Reading Mutations in a Nanobody Against a Deaminase Immunity Protein

The target is the double-stranded DNA deaminase immunity protein of Burkholderia cenocepacia.

Target sequence: MYADDFDGEIEIDEVDSLVEFLSRRPAFDANNFVLTFEESGFPQLNIFAKNDIAVVYYMDIGENFVSKGNSASGGTEKFYENKLGGEVDLSKDCVVSKEQMIEAAKQFFATKQRPEQLTWSEL

Starting nanobody, numbered sequentially rather than by an antibody scheme: EVQLVESGGGLVQPGRSLTLSCAASGSYFSGYIDGWYRQAPGKQRELVAAIYSTSTGYADSVKGRFTISRDNAKNSIYLQMNSLRPEDTALYYCARRDIWTRSSLYWGQGTQVTVSS

Co-folded model of the target and the binder:
């Protein structure tokens, strides 16, 4: 599986390596992960992580989804696209826990399909 | 509001090539997912190609013949169409969405491509 973060792209062949990689926070106590099996980059998981929270996107040609969290509060949460910043304000109702994000990524690694452990909003 | 303007359509013979362009208003944002759609007479609008960052995807009917690209500095999206066939005849639209802000899908007005002898 191809996996990209603030520090570049690696190949991941084992779930334990995936879990270790998803724990990295190189800057701002944050990261942005792109996980895909395809050189085209579709389908992919695109993950914004900060502290113990995340927002997860599943993106394929013509099919795009974002994680649905349990918060009913309005407003935004700040995330980062790269280790120099690239601030992105994402809706708080998309925010899930780090543990939920890791379990979703593990299911994507095993199945190559949209993880069922998350509730999704279609984009 | 994002405005999209397509250009580069026309009448061409089978086997020839065209490049479609889409000029977008404003600045490029990293959350933009862009696509080319087409609608043939009497048919529904269909996705032809999509681009997000370095990721690209194609409809099976155009794989190996069409290439989507974009120039983020010019805020422009392109479709290189090679080995054109009569069944590629359609009105071609570019479309854009910011997936970070969950924006609506913005559409251009379309450019006609006609592939005929």
């Amino acid at each position: 599986m191809y996996a990209d973060d603030f520090d570049g792209e690696i190949e991941i062949d084992e779930v334990d390596s995936l879990v270790e990689f998803l724990s990295r926070r190189p800057a701002f106590d944050a990261n942005n992960f792109v996980l895909t099996f395809e050189e085209s980059g579709f389908p992919q998981l695109n993950i914004f992580a900060k502290n113990d929270i995340a927002v997860v996107y599943y993106m394929d040609i013509g099919e795009n989804f974002v994680s649905k969290g349990n918060s009913a509060s309005g407003g935004t949460e700040k995330f980062y696209e790269n280790k120099l910043g690239g601030e992105v304000d994402l809706s708080k109702d998309c925010v899930v826990s780090k543990e939920q994000m890791i379990e979703a990524a593990k299911q994507f690694f095993a199945t190559k399909q949209r993880p069922e452990q998350l509730t999704w909003s279609e984009l | 509001e994002v405005q999209l303007v397509e250009s580069g359509g026309g009448l061409v013979q089978p086997g020839r090539s065209l490049t479609l362009s889409c000029a977008a208003s404003g600045s490029y944002f990293s959350g933009y997912i862009d696509g080319w759609y087409r609608q043939a007479p009497g048919k529904q609008r269909e996705l032809v190609a999509a681009i997000y960052s370095t990721s690209t995807g194609y409809a099976d009917s155009v794989k190996g013949r069409f290439t989507i690209s974009r120039d983020n500095a010019k805020n422009s999206i392109y479709l290189q169409m090679n080995s054109l066939r009569p069944e590629d005849t359609a009105l071609y639209y570019c479309a854009r969405r910011d997936i970070w802000t969950r924006s609506s899908l913005y559409w251009g007005q379309g450019t006609q491509v006609t592939v005929s002898s």

Every structure and binding outcome here is a computed prediction, and nothing has been measured.

The starting nanobody is our first baseline. Its Y52 hydrogen-bonds to target N46 and rests on M59, its S55 meets target G41, F42 and Q44, and its T56 shares a backbone hydrogen bond with target S40. Does Y52W/S55Y/T56H help, hurt, or do neither? Neither, by prediction, so the baseline stands. Both new rings reach target V34 and the backbone bond survives, but position 52 loses its bond to N46, so gains and losses may cancel.

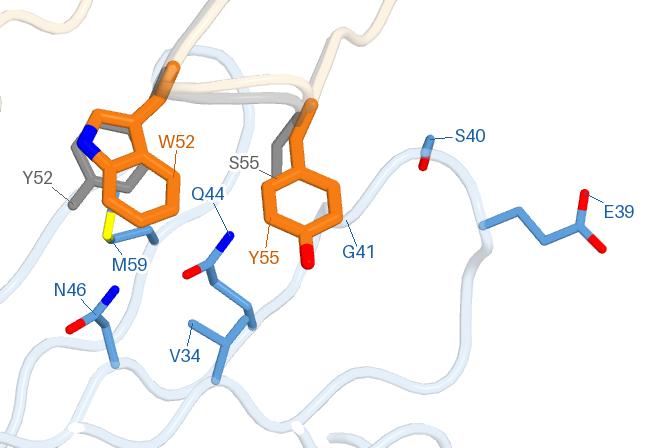
S55Y and Y52W, with old side chains gray, new ones orange, and target residues, including V34, Q44 and M59, blue. These views use one predicted model apiece and draw its polar contacts as dashes; the text counts only contacts that most of the models share.

Binder T56 holds that backbone bond, G57 grazes target F42 and I61, and R102 forms a salt bridge with target D93 while leaning on L123. Is T56A/G57S/R102D affinity-enhancing, reducing, or neutral? It is predicted to be strongly reducing, with no credible bound arrangement. Aspartate near D93 could be repelled, though either accompanying mutation may share the blame.

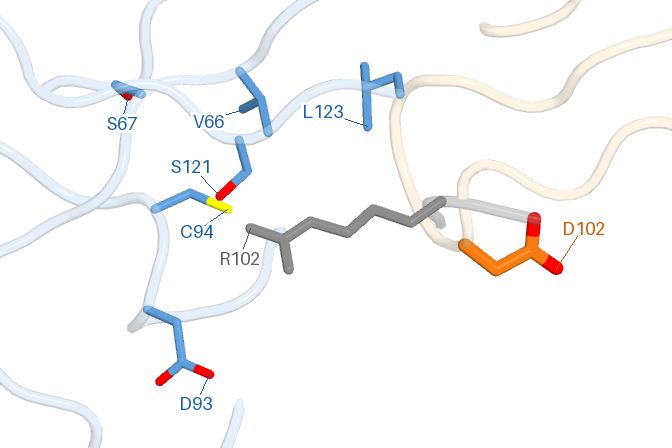
R102D near target D93, C94 and L123.

Y52F alone removes the hydroxyl that bonds to target N46. Keep, cut, or indifferent? Indifferent, since modelled binding is flat, and the tyrosine stays. Phenylalanine still covers target M59, suggesting that the hydroxyl adds little.

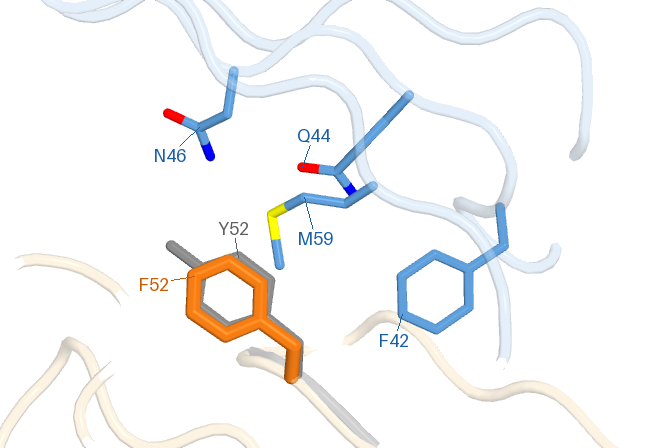
Y52F beside target N46 and M59.

Binder I33 brushes target M59 and N64, I99 sits against M59 and L123, and R102 pairs with D93. Would I33Q/I99V/R102W mature affinity? No, predicted affinity erodes badly, and the candidate cannot be reliably placed. Thinner hydrophobic cover around M59 or a bulky ring at binder position 102 could be responsible.

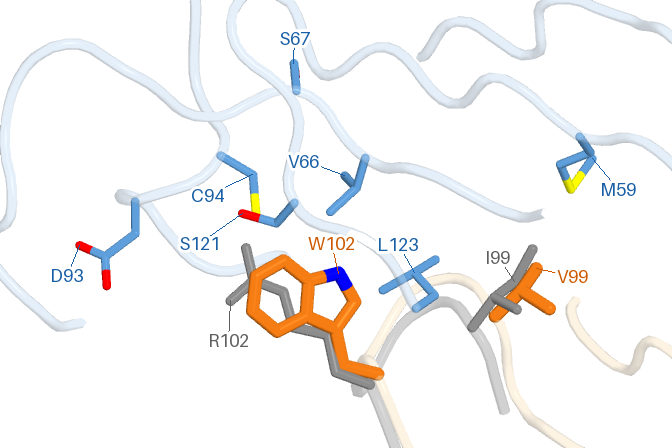
R102W and I99V with target M59, D93 and L123.

In CDR2, binder S55 lies against target G41 and F42 and hydrogen-bonds to Q44. Could S55N cost some grip? Yes, the modelled grip loosens drastically, leaving no trustworthy complex. Size alone is an unlikely cause, since the first candidate tolerates tyrosine here. Perhaps the amide cannot satisfy its hydrogen bonds against this target loop.

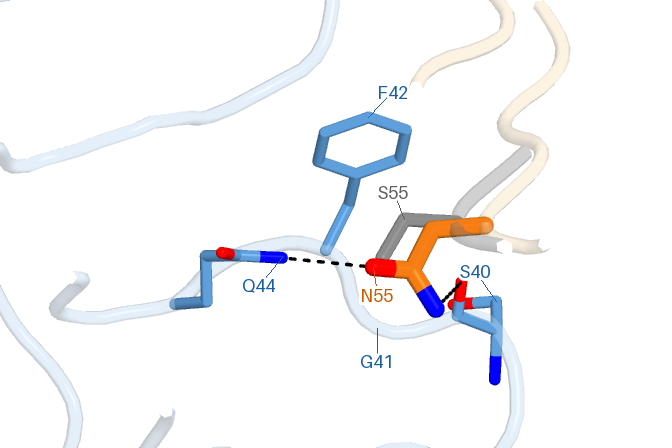
S55N beside target G41, F42 and Q44.

In CDR3, binder W100 nestles among target F48, Y57, V88 and L90. Would W100Y hurt the grip? No, it is predicted to improve it greatly, and this becomes the baseline. Tyrosine retains contact with F48, V88 and L90 and adds a hydrogen bond to target E81. A ring with a polar tip seems to suit a hydrophobic pocket with an acidic rim.

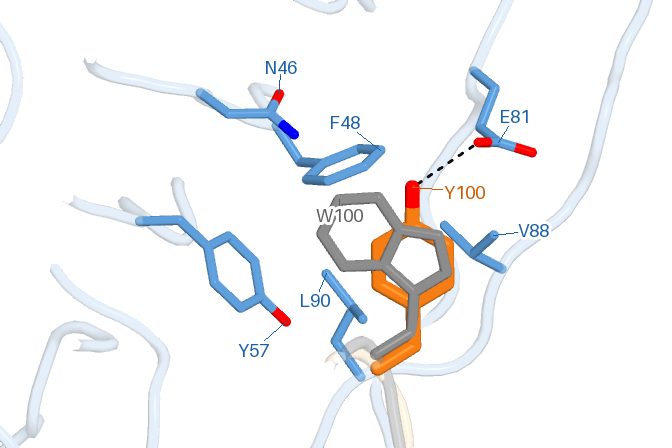
W100Y among target F48, Y57, E81, V88 and L90.

Binder T54 skims target S40, I99 contacts Y57, M59 and L123, and Y100 bonds to E81. How would you rate T54Q/I99F/Y100F? It hurts predicted binding severely, and no convincing complex emerges. Phenylalanine cannot make the E81 bond at position 100 and may crowd position 99, but these effects are not separated.

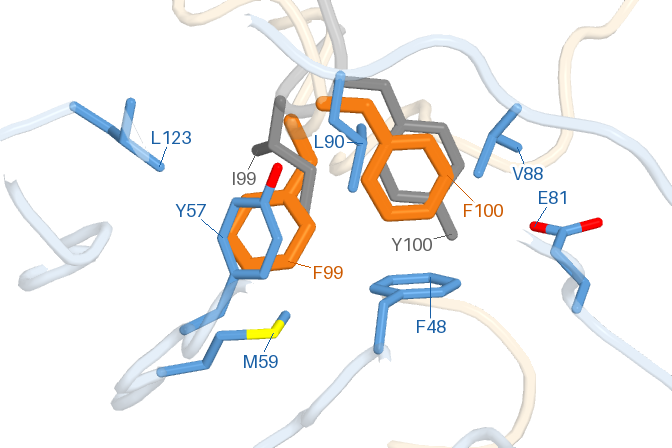
Y100F and I99F with target Y57, M59, E81 and L123.

Binder R102 still pairs with target D93 and touches L123. In which category does R102N belong? It is computed to be affinity-neutral and is not adopted. Asparagine keeps the L123 contact without the salt bridge, so the charge pair appears dispensable.

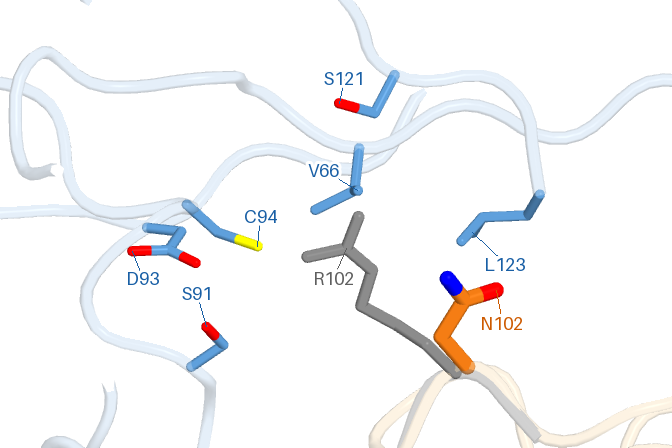
R102N beside target D93 and L123.

Binder S53, in CDR2, has no consistent partner on the target. What is your call on S53R? Keep it, as predicted binding improves and the baseline advances. Arginine hydrogen-bonds to target N32 and forms a salt bridge with E81, while binder Y52 settles against target F42 and Q44. Either the direct contacts or that local adjustment might contribute, and neither is shown to be necessary.

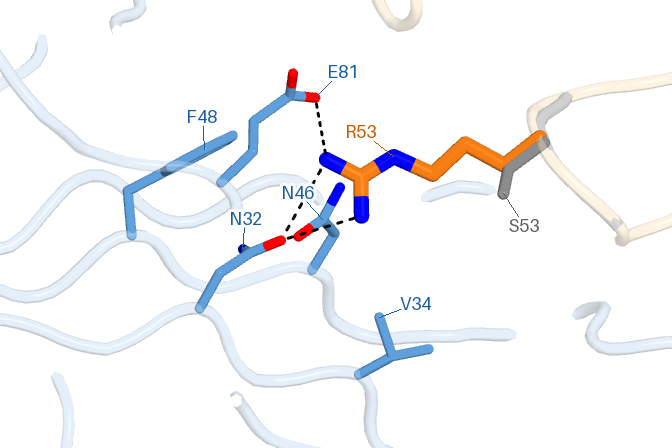
S53R near target N32 and E81.

Binder I33 only grazes target M59 and N64, Y52 contacts F42, Q44, N46 and M59, and R97 touches L123 and bonds to its backbone. Does I33L/Y52F/R97K count as affinity-maturing? Yes, slightly, in the prediction, and all three join the baseline. Leucine and phenylalanine both lie on M59, lysine preserves the L123 contacts, and binder Y100 gains a bond to target N46. Closer packing around M59 may help, but no single mutation can claim the credit.

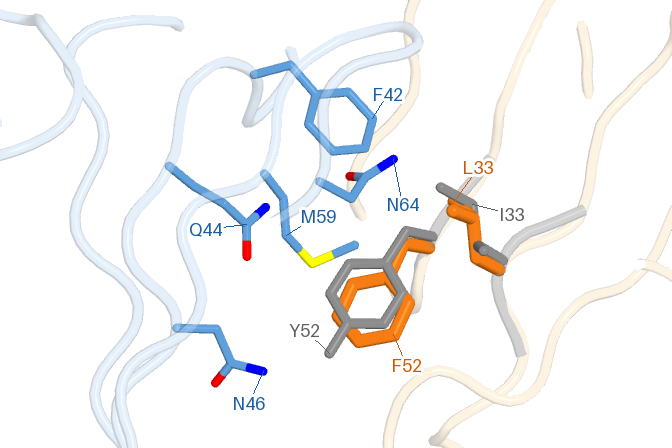
Y52F and I33L around target N46, M59 and N64.

The binder's Y32, in CDR1, makes no lasting target contact. Could Y32N loosen the grip? No, the computed grip tightens a little, so it is carried forward. Asparagine has no steady partner either, and binder K97 loses its packing against target L123, so the contacts do not explain the gain.

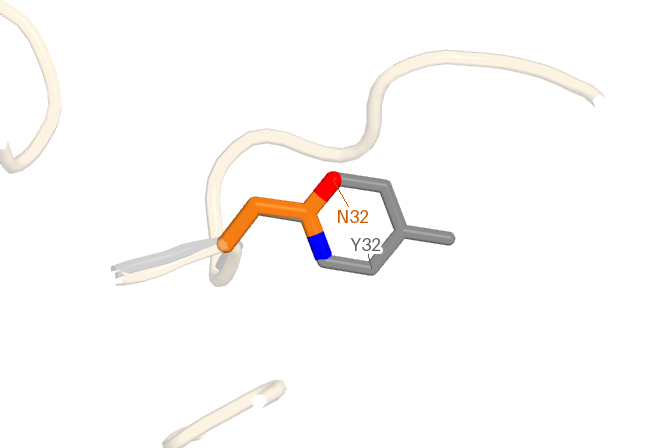
Y32N on the binder, with no target residue close enough to draw.

Binder R53 engages target N32 and E81. Would R53N weaken the hold? No, binding is expected to hold steady, and the baseline retains arginine. Asparagine loses both partners, which cautions against attributing the earlier gain simply to a salt bridge.

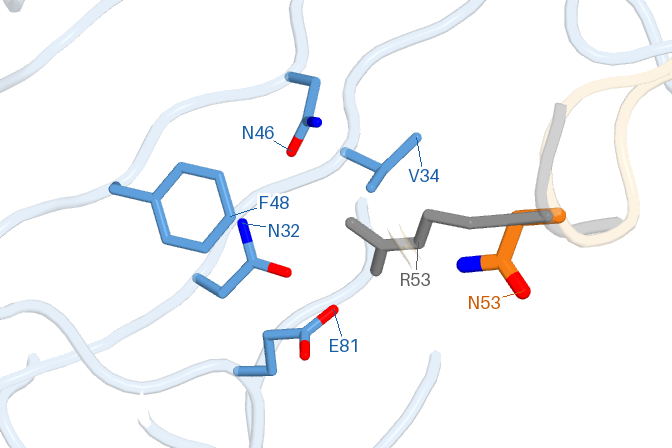
R53N near target N32 and E81.

Return to binder S55, against target G41 and F42 and bonded to Q44. Is S55Y alone helpful, harmful, or neutral? Neutral in the model, so serine remains. The ring spreads across target V34, S40, G41, F42 and Q44, but the Q44 hydrogen bond goes, as does binder Y100's bond to target N46. Extra packing may merely offset those losses.

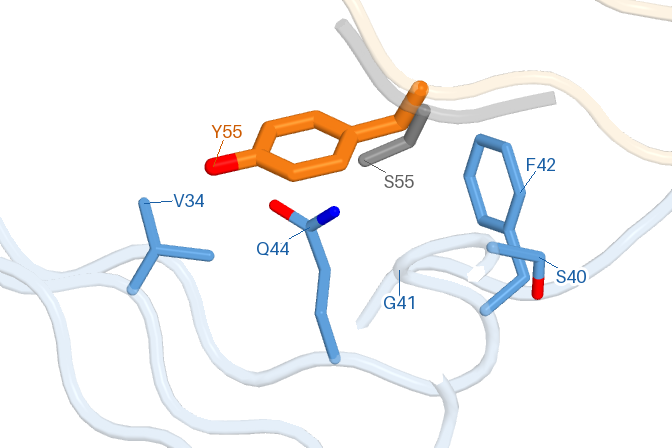
S55Y with target V34, S40, G41, F42 and Q44.

Binder R102 meets target D93 and L123 in this baseline too. Does R102N now enhance affinity, reduce it, or leave it alone? Predicted affinity again hardly moves, and arginine stays. The salt bridge disappears and CDR3 contacts shuffle around L123, which asparagine still touches, reinforcing the inference that positive charge is optional here.

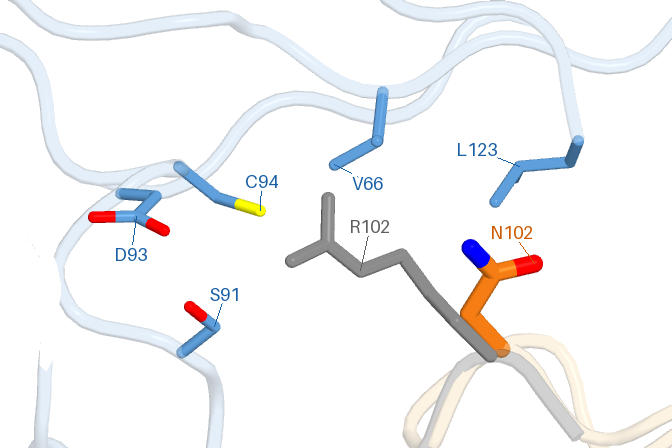
R102N with target S91, D93 and L123.

R53T puts a short, branched side chain where the binder's arginine reaches target N32 and E81. Keep, cut, or indifferent? Indifferent, with computed binding level and the baseline unchanged. Threonine finds no stable partner, so the arginine's contacts again look expendable in this setting.

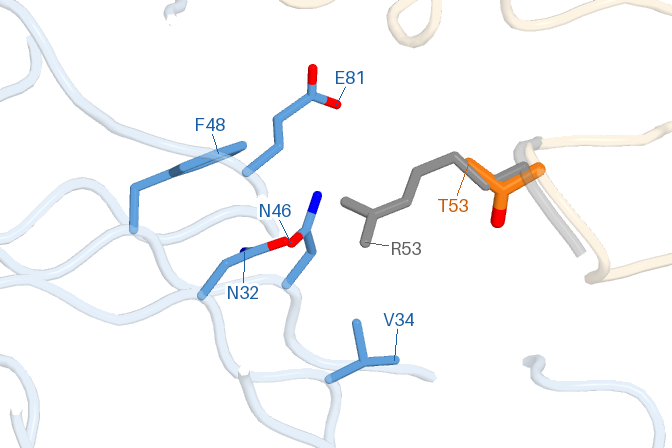
R53T near target N32, F48 and E81.

Binder T54 makes only glancing contact with target S40. Would T54Q mature affinity? No, predicted affinity stays flat, and threonine is retained. Glutamine likewise just skims S40, as one might expect at the edge of an interface.

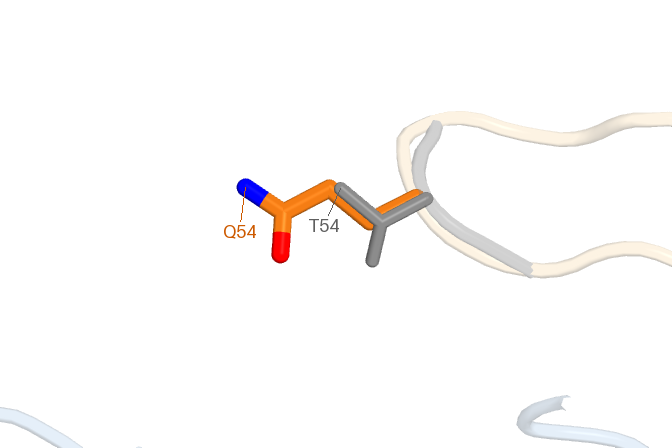
T54Q on the binder, with no target residue near enough to show.

Binder A50 lightly touches target F42 and I61, S55 bonds to Q44, and Y100 fills its pocket while bonding to N46 and E81. Could A50L/S55T/Y100I cost the binder its grip? Yes, the predicted grip weakens sharply, with no dependable binding geometry. Isoleucine lacks both ring and hydroxyl, a plausible cause, although the CDR2 mutations may also interfere.

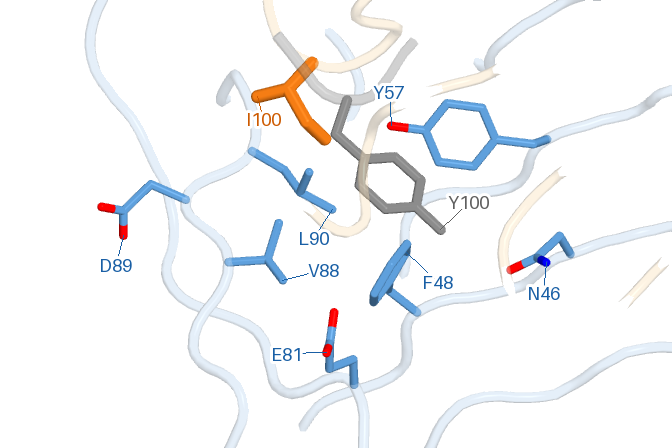
Y100I among target N46, F48, Y57 and E81.

Binder S55 and Y100 have those same partners, and G57 sits at the fringe of target F42 and I61. Would S55N/G57M/Y100R hurt? Yes, modelled binding is far weaker, and the nanobody's placement becomes uncertain. S55N is damaging alone in an earlier baseline and might suffice, while arginine may also fit poorly in a largely hydrophobic pocket.

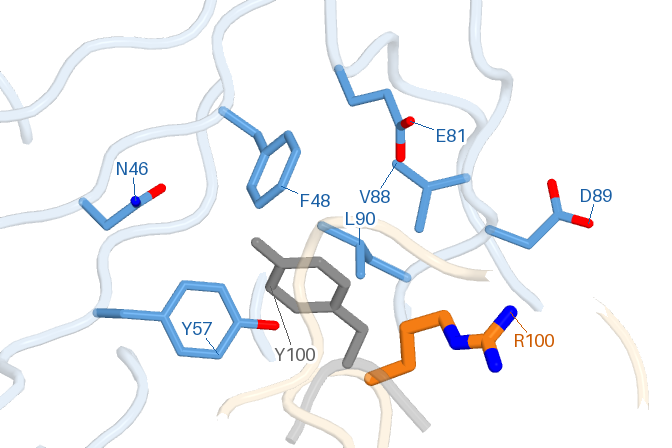
Y100R among target F48, E81, V88 and L90.

The best design overall carries Y32N/I33L/Y52F/S53R/R97K/W100Y. Its interface is confidently modelled, and it is predicted to bind far better than the start.

Final sequence: EVQLVESGGGLVQPGRSLTLSCAASGSYFSGNLDGWYRQAPGKQRELVAAIFRTSTGYADSVKGRFTISRDNAKNSIYLQMNSLRPEDTALYYCARKDIYTRSSLYWGQGTQVTVSS

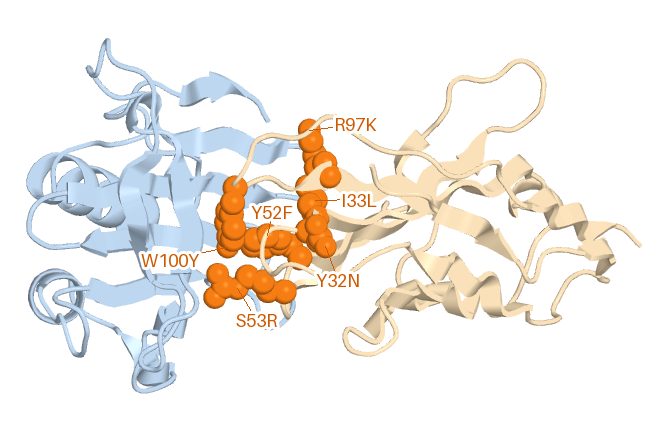
The final complex, with the target pale blue, the binder pale orange, and side chains that differ from the start as orange spheres.

So what does this target want? Above all, the predictions favor tyrosine at binder position 100, its ring among target F48, Y57, V88 and L90, with hydrogen bonds to E81 and N46. They favor hydrophobic cover of target M59, supplied by binder L33, F52 and I99. Along the target's S40 to Q44 stretch, they support serine at binder position 55, with tyrosine tolerated, beside a backbone bond from position 56.

Charge pairs appear less decisive. Arginine outperforms serine at binder position 53, yet asparagine and threonine later do about as well, and asparagine can also replace R102. The clearest mutation to avoid is S55N. The predictions also disfavor combinations that put phenylalanine, isoleucine or arginine at binder position 100, resize I99, or place aspartate or tryptophan at 102, although the individual costs remain unresolved.